Editing a minibinder against a pyridoxamine 5'-phosphate oxidase family protein

Target, a pyridoxamine 5'-phosphate oxidase family protein from an Acidimicrobiales bacterium (possibly one domain): MTTWQHLATAAPDLAARARAVLASSTNAVLGTVRADGSPRLSGIDPWFSRTQLCFGSMPAARKLADLARDPRLALHSVPWESRRPAEGEDLASVIEADVKVAGRARAVTDRAELHELAEAFAAHRGFPMPGDPDEAEEDDGGAMFTVEIDALALTSVADDQLVIEMWSPDGGLRTVRRD

Starting binder, 68 residues: SKEEIAKIIKKMQRGLFKLLYYLSQMLNDIDDDDDDDSETKEKIQKMIEIGIAMMFALDELLAELESQ

The predicted pose of the binder on its target:
Amino acid sequence: MTTWQHLATAAPDLAARARAVLASSTNAVLGTVRADGSPRLSGIDPWFSRTQLCFGSMPAARKLADLARDPRLALHSVPWESRRPAEGEDLASVIEADVKVAGRARAVTDRAELHELAEAFAAHRGFPMPGDPDEAEEDDGGAMFTVEIDALALTSVADDQLVIEMWSPDGGLRTVRRD
Amino acid sequence: SKEEIAKIIKKMQRGLFKLLYYLSQMLNDIDDDDDDDSETKEKIQKMIEIGIAMMFALDELLAELESQ
């Protein structure tokens, strides 16, 4: 329902900064729901295809079964380390930012959309995309997903304050500063 | 023929794409409980590096064949 493009249209500055945080690594943490309702954490390699936030799964991964049963997810950028800066040290070099997303996974099944996501993945990992196949390729059980967004938060430090920028389709953009 | 070799190279590139894609997902999804976790991650990272280099080499060979 609500995609990254909706966020980018409604809050373009937040979307750009959140995208930069997510794109700064080939690693992020995904939370899914097990059959018994308990949480699962796993690593993912998120990437962007145009204005869509994407991630994938190899065949038979446990997260794939979770999402097929219950598409709800939580996504966290690579956790940042925070330490007290040494005297004279640049504060920006110590504390970065993180992004949290709550939403749902949408399995991509359309061949043209899969191709677009694959092109974006090749670019994300820095290798050339192979040419189009002459014949249809068989499904091997792997998966590509896009993220539908229920809520997003970008947390950072500015002027020795914790700054939390939050967005949801119903609540719009909100910013909170703490000390 | 040059045409048949080019088709084989393209097929190899598509298979290599799938390998790189799955290795990338696998690298991030390795369970921390595994005693071999760090060693396995290092091997997967190396395989990804080799695979990327091979993708470029195959692309270069394909371009050379098509220019002749």

The site had a hydrophobic centre, including target W47, F121, F127, M129 and M144, bordered by charged D45, K63, R125, E137 and D140. The binder's first helix lay across it, and the second met target F127 and P128. All structures and outcomes here were predicted, not measured, and real binding may differ.

Candidate 1 was Y22->I in the first helix. The tyrosine had touched target M58, P59 and G142 and hydrogen-bonded to D140. Next to the reference (the best design so far, here the start), it was predicted to bind about equally well. Isoleucine kept only target P59, so the other contacts seemed dispensable in this setting. The edit was not kept.

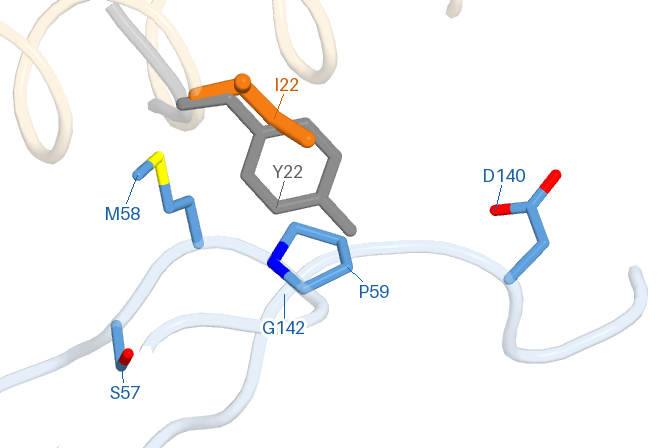
Y22->I near target M58, P59 and D140, with the old side chain gray, the new one orange and target residues blue. Throughout, dashed lines are the polar contacts of just the one model drawn; some don't hold up in repeat predictions, and the text doesn't count them.

Candidate 2 combined F17->Y and N28->D in the first helix with D59->E in the second. F17 had sat among target A118, F121, F127, M129 and P130, N28 had hydrogen-bonded to the target backbone at T26, G43 and I44, and D59 had touched target P128. The prediction was a regression from the reference. Y17 added a bond to the backbone of target A118, E59 made no lasting contact, and D28 lay close to target D45. Repulsion between those last two acids was a plausible cause, though not isolated.

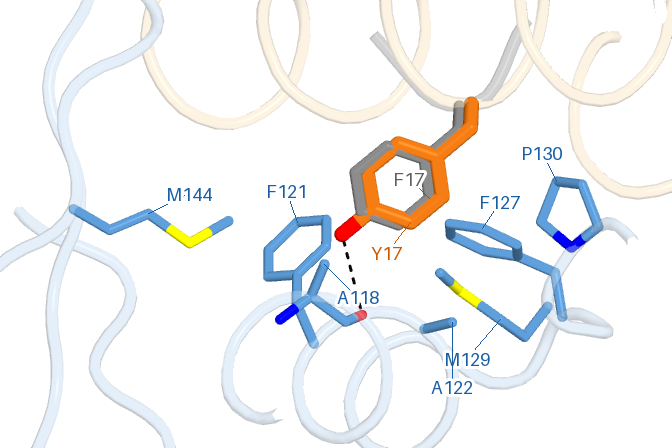
F17->Y among target A118, F121, F127 and M129.

Candidate 3 was S24->E, replacing a first-helix serine hydrogen-bonded to target R125. With this edit, the binder was expected to track the reference closely. Glutamate formed a salt bridge with target R125 and touched F121, but also approached D45, so attraction and repulsion may have cancelled. Serine stayed.

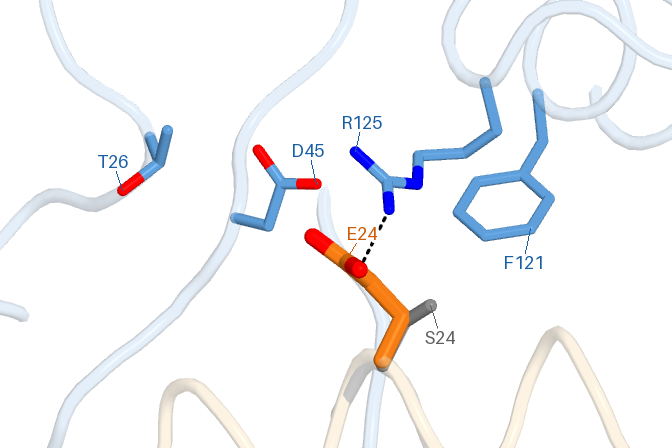
S24->E beside target D45, F121 and R125.

Candidate 4 carried F17->W, Y22->H and N28->D, whose old residues had met the target's hydrophobic centre, D140 and the backbone around G43, respectively. Next to the reference, it was predicted to bind far worse. The binder could not be placed reliably, leaving no contacts to interpret. Tryptophan may have been too bulky, but the other edits could share the blame.

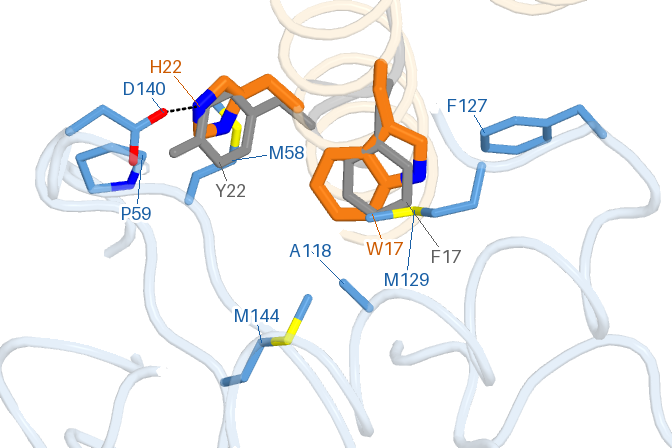
F17->W and Y22->H with target M58, F127, M129 and D140.

Candidate 5 made K7->Y, Q13->K and R14->Q early in the first helix. K7 had grazed target D134, Q13 had rested on target P130, and R14 had touched target P130 and P133 while pairing with E137. This was computed as a step back from the reference. The new residues made glancing contact at most, and binder D59 left target P128. Lost packing and the lost salt bridge probably contributed.

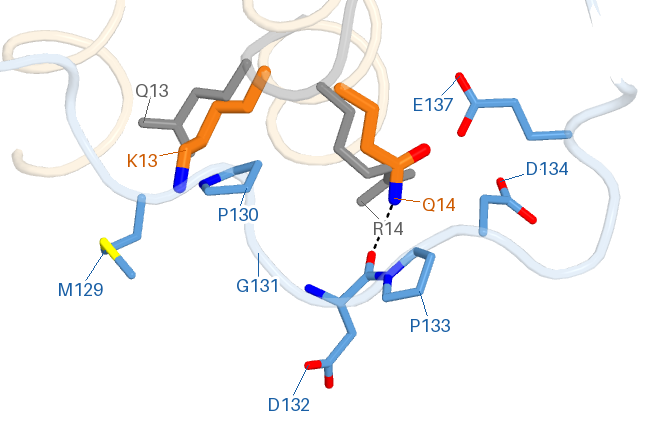
R14->Q and Q13->K along target M129, P130, P133 and E137.

Candidate 6 was N28->A alone. The asparagine had lain against target N27, G43 and I44, hydrogen-bonding to the backbone there. With alanine included, the binder was predicted to outbind the reference. A28 sat against target I44 and D45, while binder K18 and D29 gained bonds to the backbone of target E138 and G43, respectively. A small neutral side chain apparently suited this strand better, despite giving up its own hydrogen bonds. This became the reference.

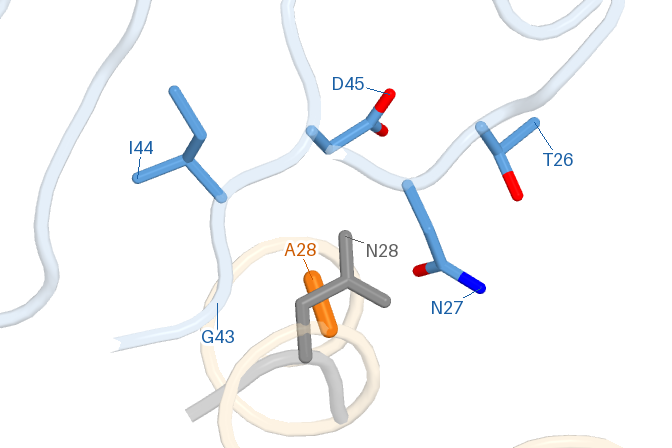
N28->A against target G43, I44 and D45.

Candidate 7 combined Y21->D, Y22->V and F56->L. Y21 had nestled among target W47, F121 and M144 and bonded to the backbone of A143. Y22 had reached target M58 and D140, and second-helix F56 had covered target F127 and P128. Against the reference, predicted binding was far worse, and no dependable arrangement emerged. Removing three rings while putting a charge into a hydrophobic pocket was likely too much.

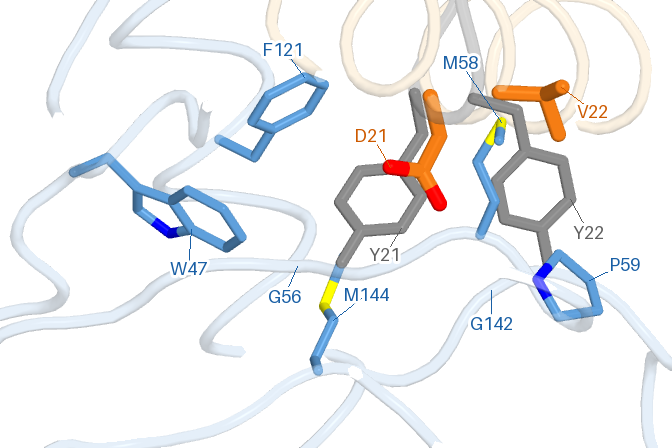
Y21->D and Y22->V with target W47, M58, F121 and M144.

Candidate 8 carried F17->V, Y22->F and D33->W. F17 had filled the hydrophobic centre, Y22 had bonded to target D140, and D33, in a binder loop, had no regular partner. The modelled result was a large regression from the reference. The binder's placement was uncertain. Valine may have underfilled the centre, but the edits could not be separated.

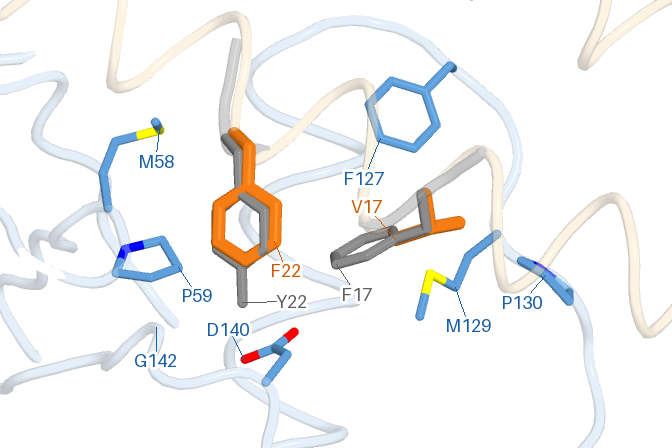
Y22->F and F17->V with target M58, F127, M129 and D140.

Candidate 9 made R14->W, Y21->H and F56->E. In the reference, R14 had bonded to the backbone of target G131 and D132, Y21 to that of target A143, and F56 had lain over target F127 and P128. With these edits, the binder was expected to underperform the reference. W14 spread onto target H115 and M129 and H21 stayed in the pocket, but those hydrogen bonds were gone, and E56 only brushed target P128. The added packing apparently did not repay the losses.

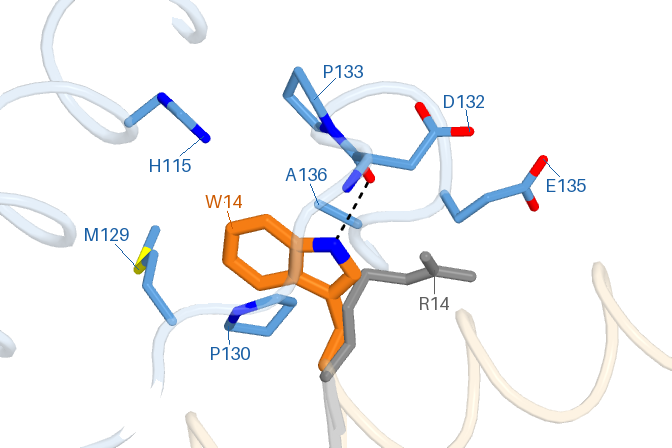
R14->W near target H115, M129, P130 and P133.

Candidate 10 combined Q13->M, M26->V and A28->L, at first-helix positions that had touched target P130, M58 and the I44–D45 pair, respectively. Next to the reference, it was predicted to bind worse. Each kept its partners, with M13 adding target M129 and L28 adding target G43, but binder R14 and F17 both left target P130. The larger leucine might have shifted the helix, although no edit was tested alone.

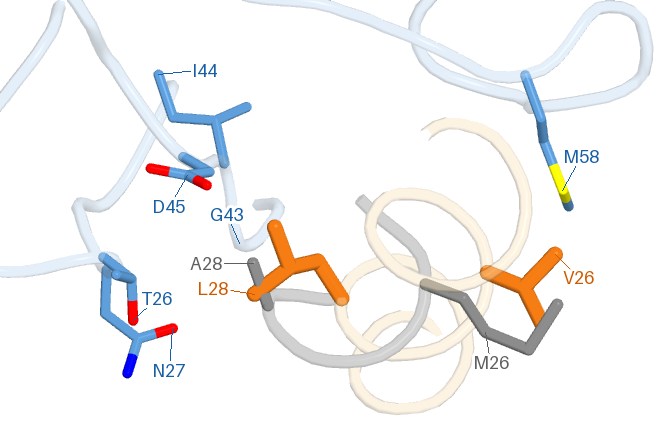
A28->L and M26->V beside target G43, I44, D45 and M58.

Candidate 11 was D29->E, late in the first helix, where aspartate had paired with target K63 and bonded to the backbone of G43. The prediction showed essentially no change from the reference. Glutamate kept the salt bridge without the backbone bond, suggesting that charge mattered more than length. The reference stood.

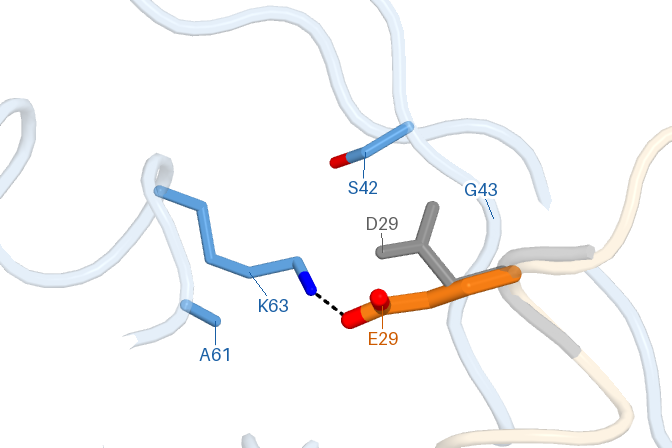
D29->E near target G43 and K63.

Candidate 12 carried K10->R, L20->Q and D29->G, all in the first helix. K10 had no stable partner, L20 had leaned on target F127, and D29 had paired with target K63. With these included, the binder was expected to fall far short of the reference. R10 stayed unengaged, Q20 put a polar group by target F127, and G29 lost the salt bridge. Either of the last two could have hurt, and glycine also tends to loosen helices.

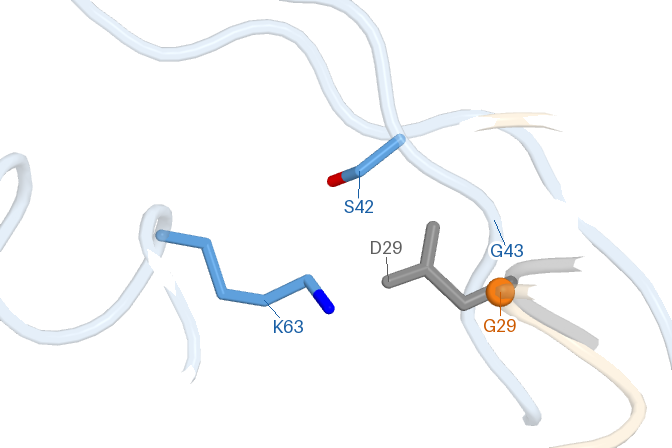
D29->G near target S42, G43 and K63.

Candidate 13 made Y21->H, Y22->A and D29->Q, replacing the partners of target A143, D140 and K63. Beside the reference, it was predicted to bind far worse. H21 lacked the backbone bond, A22 only skimmed target M58 and P59, and Q29 held target K63 by a hydrogen bond without a charge pair. The losses probably accumulated.

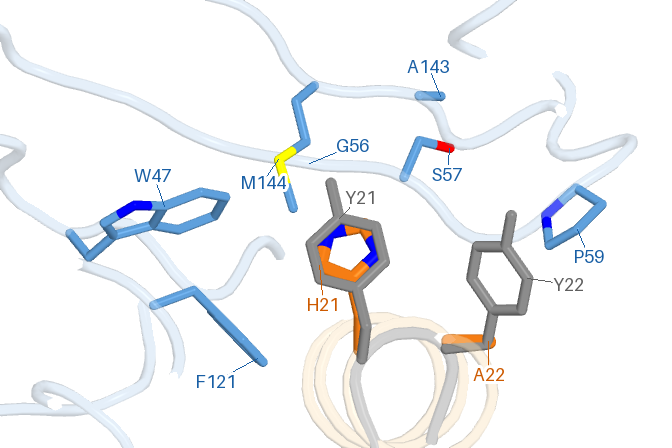
Y21->H and Y22->A with target W47, P59, F121 and A143.

Candidate 14 combined F17->Y, S24->K and D59->S. F17 had occupied the hydrophobic centre, S24 had touched target F121, and D59 target P128. The computed outcome was a steep drop from the reference. Y17 bonded to the backbone of target A118 but left F121 and M144, and K24 approached the like-charged target R125. S59 kept its contact, while binder K18 lost its salt bridge to target D140. Repulsion and a poorer ring fit were both possible causes.

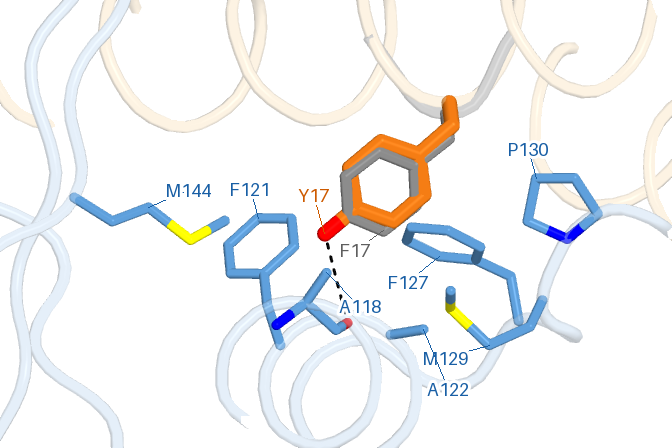
F17->Y with target A118, F121, F127 and M144.

Candidate 15 carried S24->Y, D29->E and I52->K. S24 had touched target F121, D29 had engaged target G43 and K63, and second-helix I52 had rested on target F127. With these edits, the binder was predicted to outbind the reference. Y24 lay against target F121 and R125, E29 kept the salt bridge, and K52 bonded to the backbone of target R125 while still touching F127. Since D29->E alone had been neutral, the gain likely came from Y24, K52 or both. All three edits were kept.

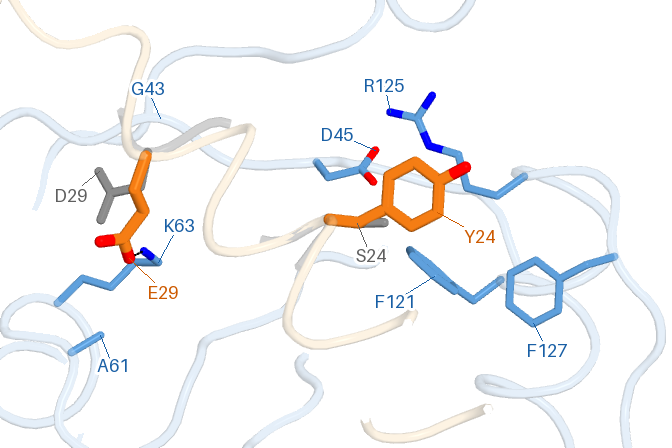
S24->Y and D29->E with target K63, F121 and R125.

The best design thus carried N28->A, S24->Y, D29->E and I52->K. It was predicted to bind far better than the start, with a confidently modelled interface.

Final binder: SKEEIAKIIKKMQRGLFKLLYYLYQMLAEIDDDDDDDSETKEKIQKMIEIGKAMMFALDELLAELESQ

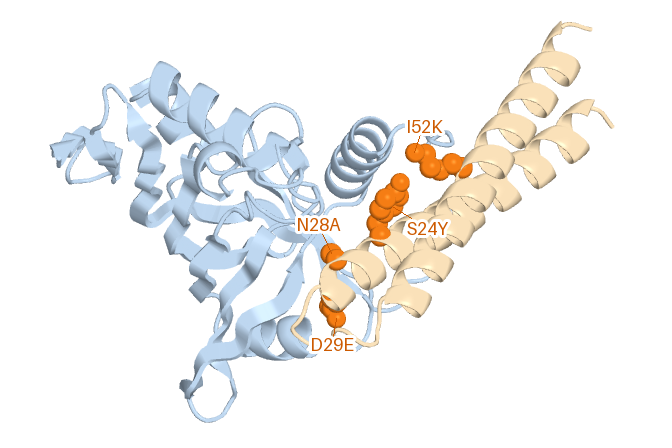
The final complex, with the target pale blue, the binder pale orange and side chains that differ from the start as orange spheres.

Overall, the predictions favored binder F17 and Y21 in the hydrophobic centre, L20, M55 and F56 around target F127, and R14 along the target's P130–E137 loop, although none was edited alone. Binder Y22 and K18 engaged target D140, with isoleucine tolerated at 22. The clearest preference was for a small neutral alanine at binder position 28. Either acid served at 29, facing target K63, and tyrosine at 24 together with lysine at 52 suited the surface around target R125. The predictions disfavored combinations that replaced the central rings, made hydrophobic contacts polar, removed the charge at 29, put an acid or a bulky residue at 28, or placed lysine at 24.